# Side-chain replacements in a nanobody against an adhesion molecule domain

The target was an intercellular adhesion molecule N-terminal domain-containing protein from Chiloscyllium punctatum.

Target sequence: MDSRLTSLAECIWLFKLLFIVTATVTGLEVSIDVNPTAVEFGGSIEMNCSTTCPKPTINMEHKAGVNFIRTKGSTWYKDYFPSVQQWDLTPACSVMCISELKEKTANVTVYSK

Starting nanobody, numbered sequentially: QVQLQESGGGLVQAGGSLRLSCAASGTIGNIRHMGWYRQAPGKERELVASISINGYPMYADSVKGRFTISRDNAKNTVYLQMNSLKPEDTAVYYCAVIARYSPNSDDSLTYWGQGTQVTVSS

Folding the sequences together gives this model.
């Protein structure tokens, strides 16, 4: 902040122009990590969705009938699948943060021996 | 490639109700979320409510308990029931659709409707 402005409108306009480039480094980020990225059918997998949003609404959706165990933090959801029973496993995580919604997906390879 | 048609806006007294509708057409196979944003004069556009392809709703804190989002998958139409309206809900309401760029992409695109005016008088 290199100057004091005499009007609120002038300050807001300069703030927008100068700090949009630099101050937006902290924009909404959503990450979905899977471990392992390739799992044998019937094997176990863990999926973690996390966000930079300080007060998010998080949802990680799976197909109906899929068994998993969910644990939650303030900025993350973790789903553990003790036995993968599907060949098409494409997790998606959605995060709503104040004025923004972002979704991330991950690719998981399900294989057989 | 998604076209959006909003309807249902108008003028209503505080405490009243309105129902917004938005129908999506075109290349709709990659749609992940449908929802509503609003923009009041001099303010940034903000998310009001969204609903996922699987029916999971999300709401801004300012409308939670007063607004209900729903969808009709057969019509690719999303609805926003707005109850207990307040003057601060006055804004242009935009239908929005969030779709994946492609089936294997983790990137998404937002498509916007033309907007419908909602005015809540005191």
């Amino acid at each position: 902040m290199d100057s004091r402005l005499t009007s609120l409108a002038e300050c807001i306009w300069l703030f927008k122009l100068l700090f949009i480039v630099t101050a937006t480094v902290t924009g909404l980020e959503v990450s979905i990590d899977v471990n392992p990225t390739a799992v044998e059918f019937g094997g176990s997998i863990e999926m973690n969705c996390s966000t930079t949003c300080p007060k998010p609404t998080i949802n990680m959706e799976h197909k109906a009938g899929v068994n998993f165990i969910r644990t939650k933090g303030s900025t993350w959801y973790k789903d553990y699948f003790p036995s993968v029973q599907q060949w098409d496993l494409t997790p998606a995580c959605s995060v709503m943060c104040i004025s923004e919604l972002k979704e991330k997906t991950a690719n998981v390879t399900v294989y057989s021996k | 490639q998604v076209q959006l048609q909003e309807s249902g806006g108008g003028l209503v007294q505080a405490g009243g109700s309105l129902r917004l509708s938005c129908a999506a057409s075109g290349t709709i196979g990659n749609i992940r979320h449908m929802g509503w944003y609003r923009q009041a004069p001099g303010k940034e556009r903000e998310l009001v409510a969204s609903i996922s392809i699987n029916g999971y709703p999300m709401y801004a804190d300012s409308v939670k308990g007063r607004f209900t989002i729903s969808r009709d998958n057969a019509k690719n139409t999303v609805y926003l029931q707005m109850n207990s309206l307040k003057p601060e809900d006055t804004a242009v309401y935009y239908c929005a659709v969030i779709a994946r760029y492609s089936p294997n992409s983790d990137d998404s695109l937002t498509y916007w409707g033309q907007g419908t005016q909602v005015t809540v008088s005191s």

All structures and outcomes described here were computed, and none was measured by experiment.

## Step 1: S52A/I98A

Variant S52A/I98A showed a loss of predicted affinity. In the starting design, the first template, CDR2 Ser52 hydrogen-bonded to target Glu61 and CDR3 Ile98 lay against target Leu101. Alanine lacks the hydroxyl of one and the bulk of the other, so either replacement could have mattered. No reliable pose emerged, and the template stayed.

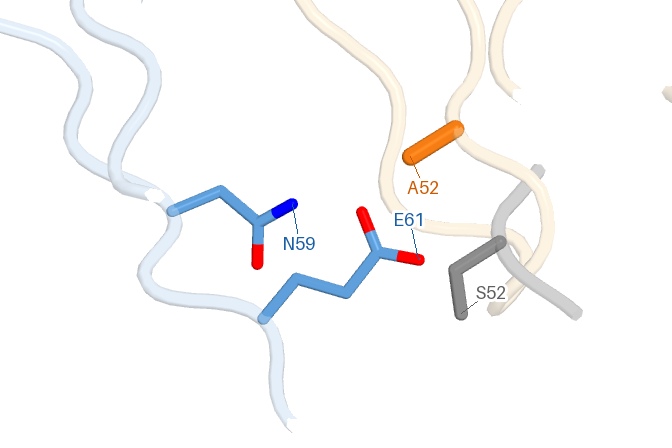
S52A near target Asn59 and Glu61, with the old side chain gray, the new one orange and target residues blue. Only one of the repeated predictions is pictured each time, with dashes for its possible hydrogen bonds; some don't hold up in repeat predictions, and the text doesn't count them.

## Step 2: H33Y/I98T

The H33Y/I98T complex was predicted to hold about as tightly as the template's. In CDR1, Tyr33 reproduced the histidine's hydrogen bonds to target Ser94 and Glu103, still touched Leu101 and added packing against Glu103. The smaller Thr98 lost hold of target Leu101. These effects may have cancelled, and neither replacement was kept.

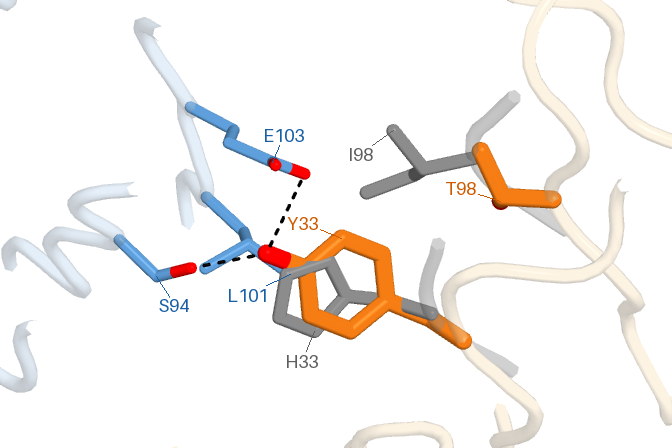
H33Y/I98T with target Ser94, Leu101 and Glu103.

## Step 3: T110I

In this binder, T110I boosted predicted binding and became the template. Neither side chain at this CDR3 position made lasting contact with the target, so the effect was presumably indirect. Binder Leu47 now touched target Leu101, binder Ala60 met target Ser99, and binder Lys64 hydrogen-bonded to target Thr57, while binder Ile98 eased off Leu101.

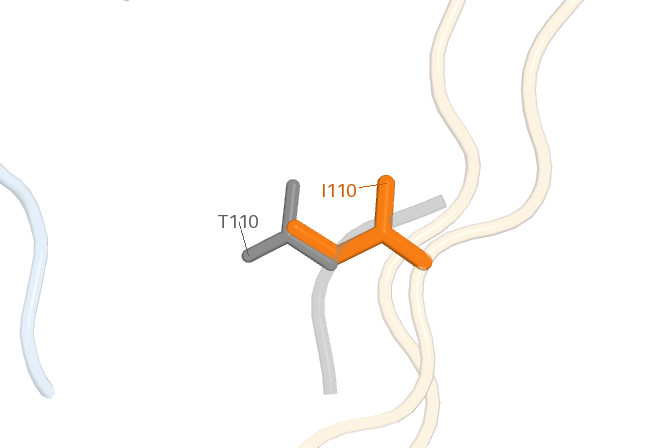
T110I, with no target residue close enough to be drawn.

## Step 4: N54L

With N54L, predicted binding moved downward. Leucine in CDR2 still lay against target Glu61 but could not supply the asparagine's hydrogen bond to it. Other contacts shifted, and the new ones from binder Ala60 and Lys64 disappeared, so the missing bond was not necessarily the cause. The template stood.

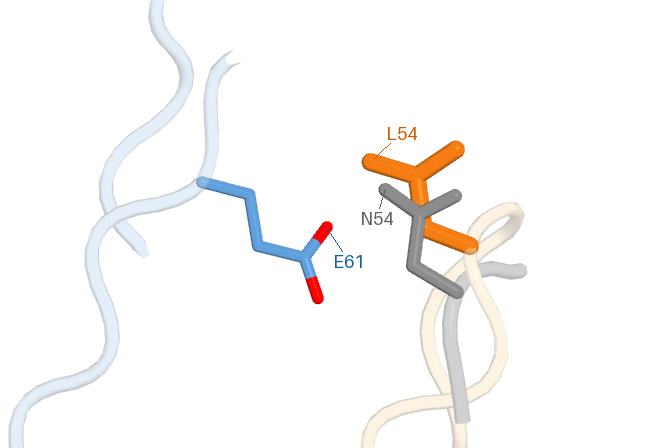
N54L beside target Glu61.

## Step 5: Y56R/D106E

After Y56R/D106E, predicted affinity worsened greatly. CDR2 Tyr56 had rested on target Asn59, and CDR3 Asp106 had formed a salt bridge with target Lys104. Arginine replaced a flat ring with a flexible cation, while glutamate preserved the charge on a longer arm. Without a dependable pose, the damage could not be traced, and both were discarded.

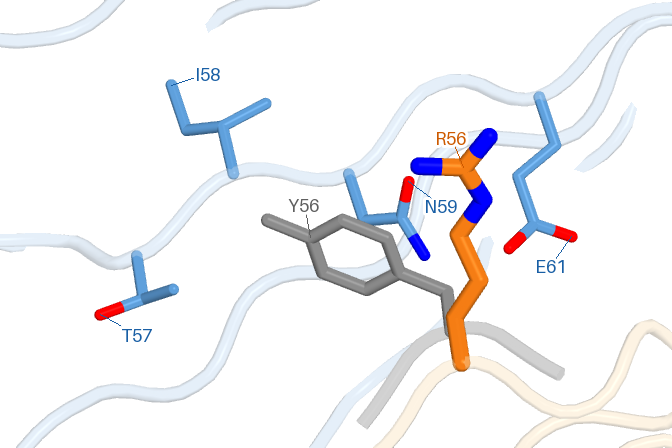
Y56R near target Thr57, Ile58, Asn59 and Glu61.

## Step 6: Y56Q

Variant Y56Q suffered a large loss of predicted affinity and was set aside. It gave no trustworthy pose either. Because glutamine was the only change, the result suggested that this template relied on the ring covering target Asn59.

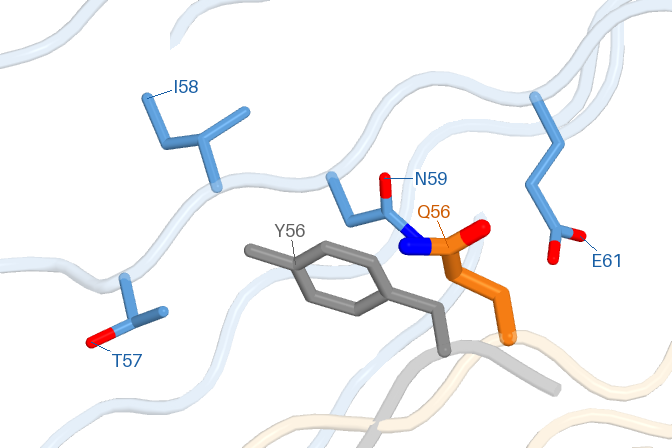
Y56Q near target Thr57, Ile58, Asn59 and Glu61.

## Step 7: Y59L/I98W

The Y59L/I98W variant was predicted to bind more tightly than the template, and it took over that role. Binder Ile98 had only grazed target Leu101, whereas the broad tryptophan ring packed against it, a plausible hydrophobic gain. CDR2 Leu59, like the tyrosine before it, merely brushed target Met96.

In the framework, Tyr37 and the backbone of Leu47 gained hydrogen bonds to target Ser99, although some packing by binder Leu47, Asn54 and Ala60 was lost. Neither replacement could be credited alone.

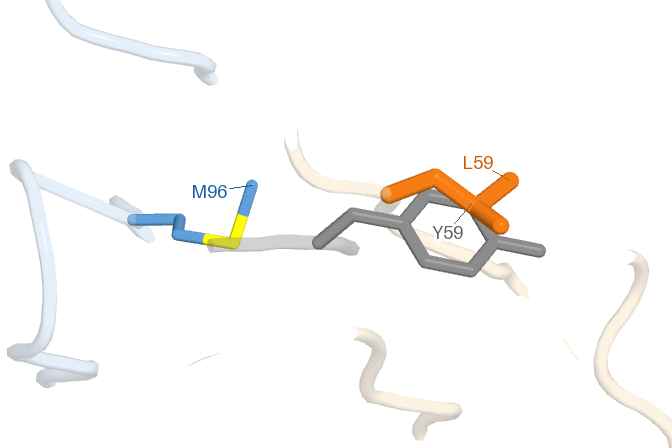
Y59L beside target Met96.

## Step 8: R32D/S52R

In this binder, R32D/S52R sharply reduced predicted binding. CDR1 Arg32 had formed a salt bridge with target Glu103, which aspartate would be expected to repel. Arginine at position 52 suited target Glu61 in charge but may have been too large for the serine's place. No convincing pose was available to check either idea, and the pair was dropped.

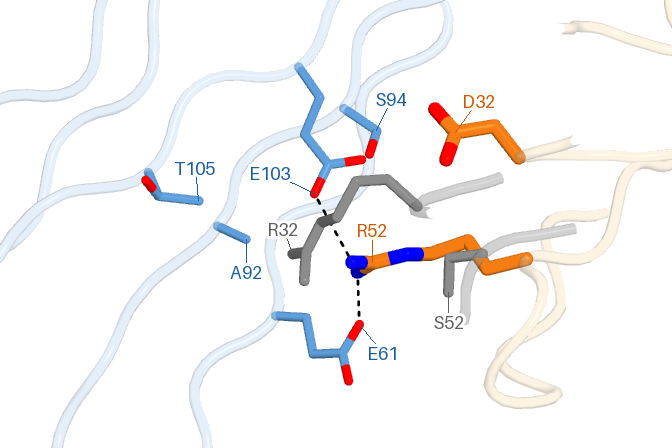
R32D/S52R with target Glu61, Ser94 and Glu103.

## Step 9: N54T/Y56R

For N54T/Y56R, the predicted direction of binding was downward, leaving the template in place. Thr54 preserved the hydrogen bond to target Glu61, and Arg56 lay against target Asn59 and Glu61 as tyrosine had. These local contacts did not explain the decline, but binder His33 and Met58 both lost their hold on target Ser94.

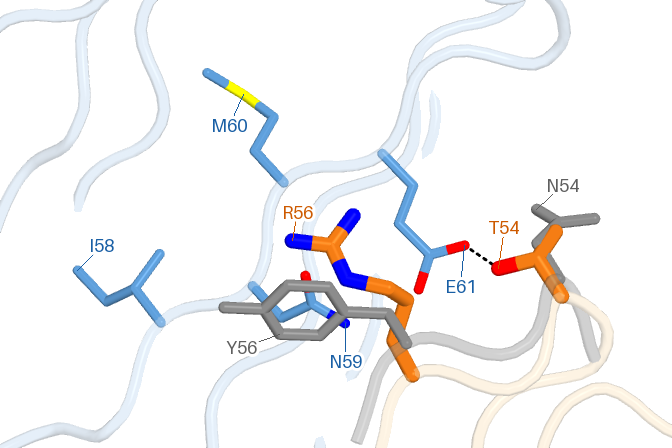
N54T/Y56R with target Asn59 and Glu61.

## Step 10: S50Y

With S50Y, predicted affinity worsened greatly, and the replacement was rejected. CDR2 Ser50 had scarcely reached target Leu101. Tyrosine pressed against target Thr57 and Met96, and the binder shifted, probably to accommodate the ring.

The backbone hydrogen bond accepted or donated by binder Tyr37 moved from target Ser99 to target Ile98, and binder Trp98 found new contacts. However, binder His33 lost its bond to target Ser94, and binder Leu47 left Met96. New contacts evidently did not make up for the displaced ones.

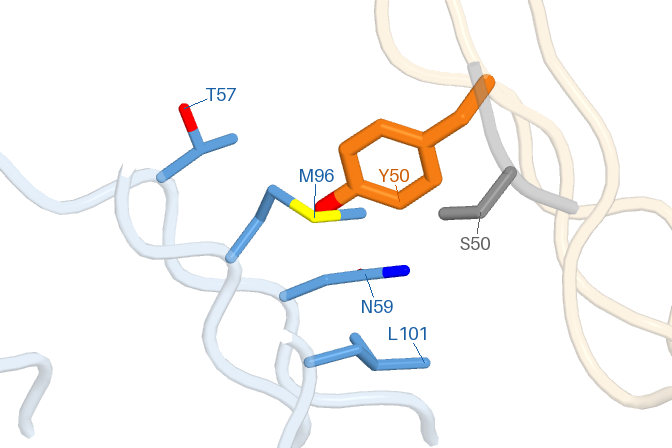
S50Y among target Thr57, Asn59, Met96 and Leu101.

## Step 11: N104Y/S108M

Variant N104Y/S108M gained predicted affinity and became the template. In CDR3, Ser108 had made no lasting contact, but methionine reached target Lys102, whose long hydrocarbon stem can suit a nonpolar partner. Binder Asp106 also settled against target Thr105. Binder position 104 stayed clear of the target with either side chain, although an indirect contribution could not be excluded.

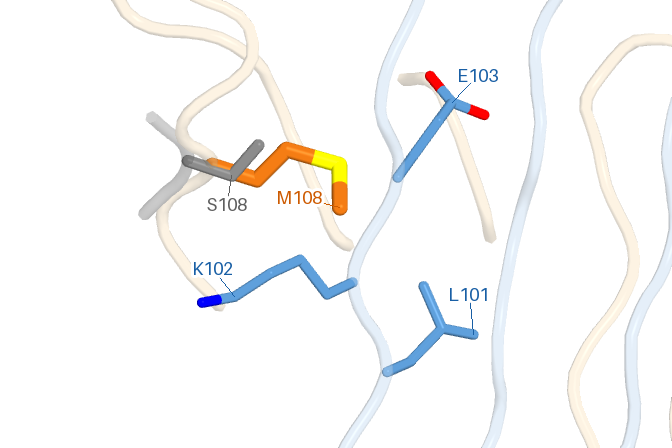
S108M near target Leu101, Lys102 and Glu103.

## Step 12: N54L/Y56Q

The N54L/Y56Q complex was predicted to be about as tight as the template's, and the pair was not adopted. Leu54 traded a hydrogen bond for packing against target Glu61, while Gln56 maintained the ring's contacts with target Asn59 and Glu61.

Each replacement alone had been unfavorable on an earlier template. Perhaps the intervening changes had made this patch less critical, or the two compensated for each other.

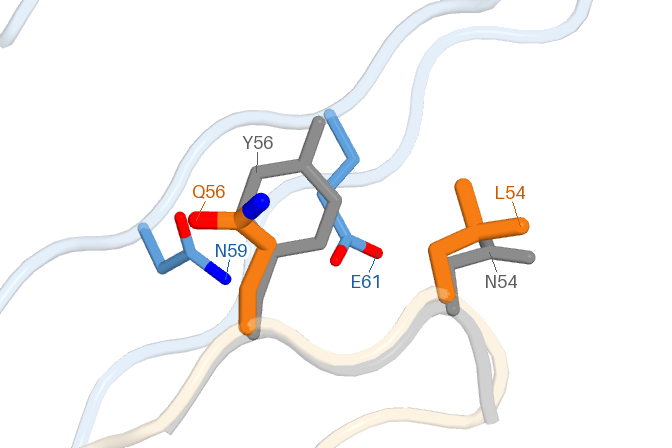
N54L/Y56Q with target Asn59 and Glu61.

## Step 13: Y56F

In this binder, Y56F left predicted binding essentially unaltered. Phenylalanine covered target Asn59 and Glu61 just as tyrosine did, suggesting that the hydroxyl contributed little. The template retained Tyr56.

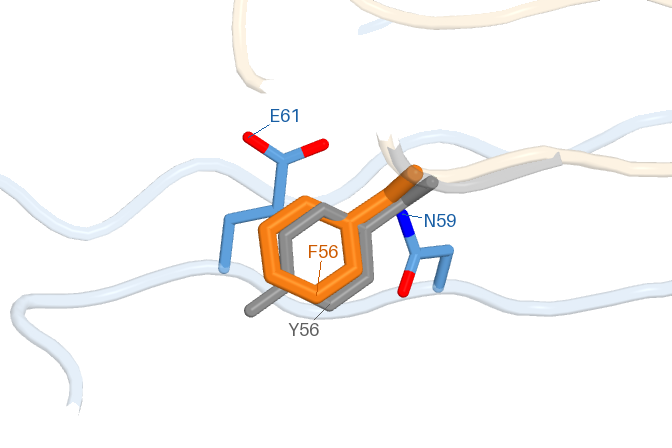
Y56F against target Asn59 and Glu61.

## Step 14: S50P/N54L

S50P/N54L moved predicted binding in neither direction appreciably and was not carried forward. Pro50 fitted against target Met96 and Leu101 without the displacement seen with tyrosine, consistent with room for a compact side chain. Leu54 again exchanged the hydrogen bond to target Glu61 for packing, and binder Tyr37 stopped resting on target Ser99.

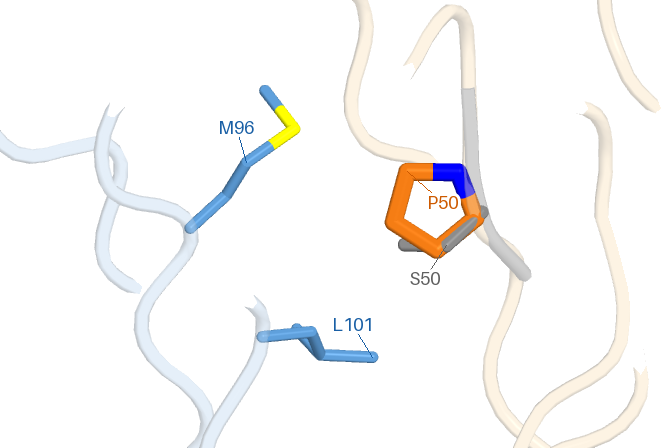
S50P beside target Met96 and Leu101.

## Step 15: R32L/S52L

After R32L/S52L, predicted affinity worsened severely, and the template stayed. Leu32 only skimmed target Glu103, with no charge for a salt bridge. Leu52 gave up the hydrogen bond to target Glu61 and lodged against target Asn59, Ser94 and Leu101. The binder shifted, and its His33 lost the bond to Ser94. Nonpolar packing appeared to be a poor substitute for these polar pairings, though the two effects were not separated.

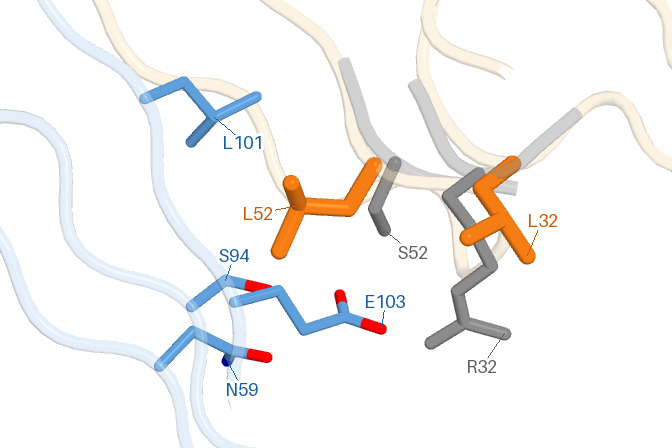
R32L/S52L with target Asn59, Ser94, Leu101 and Glu103, the old binder laid onto the new pose.

## Step 16: M58W/L59Y

Variant M58W/L59Y showed a large loss of predicted affinity and was discarded. CDR2 Met58 had spanned target Thr57, Ser94, Met96 and Leu101, but the rigid tryptophan retained only Thr57. The restored binder Tyr59 made no lasting contact.

The binder moved much as in step 10, losing the hydrogen bonds from its His33 to target Ser94 and from its Leu47 to target Ser99. Since earlier templates had accommodated Tyr59, tryptophan was the likelier cause, although it was not tested alone.

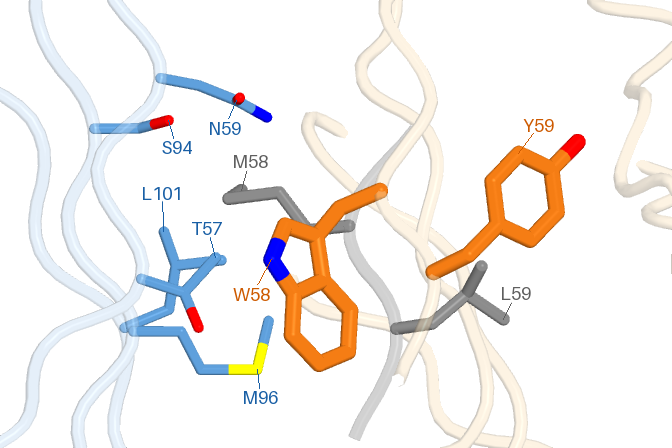
M58W/L59Y with target Thr57, Asn59, Ser94, Met96 and Leu101.

## The resulting design

The best design was the template from step 11, carrying Y59L/I98W/N104Y/S108M/T110I. It was predicted to bind far better than the starting nanobody, with a confidently modelled interface.

Final sequence: QVQLQESGGGLVQAGGSLRLSCAASGTIGNIRHMGWYRQAPGKERELVASISINGYPMLADSVKGRFTISRDNAKNTVYLQMNSLKPEDTAVYYCAVWARYSPYSDDMLIYWGQGTQVTVSS

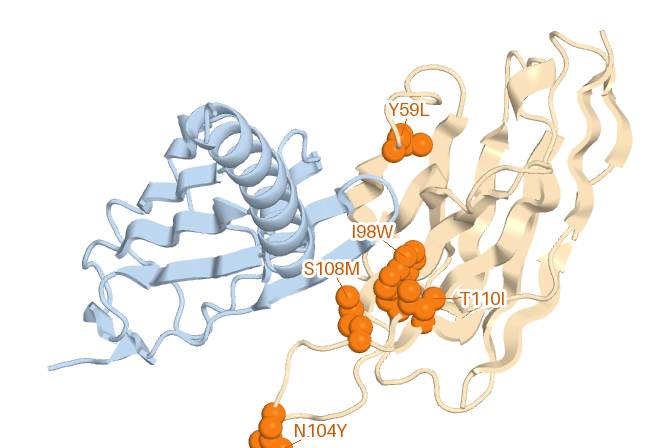
The whole final complex, with the target pale blue, the binder pale orange and side chains that differ from the start as orange spheres.

## What the predictions favor

The predictions favored polar partners for the target's charged strand residues. Binder Arg32 and Arg100 formed salt bridges with target Glu103, and binder His33 linked Glu103 to Ser94. Small, polar Ser52 bonded to target Glu61, and binder Asp106 engaged target Lys104 and Thr105. At the target's Ser99 loop, framework Tyr37 and the backbones of Arg45 and Leu47 supplied hydrogen bonds.

Nonpolar side chains were favored around target Met96, Leu101 and Lys102: Leu47, a flexible Met58, a broad Trp98 and a long Met108. The last two each arrived with a companion replacement, whereas Ile110 helped on its own without lasting target contact. Binder positions 54 and 56 were more forgiving in the final template, although Asn54 and an aromatic ring at 56 remained the safest choices.

The changes to avoid were bulky rings at binder positions 50 and probably 58, and combinations that removed the positive charge at 32 or the small hydroxyl side chain at 52. Extra packing was not favored when it displaced the binder from its hydrogen bonds.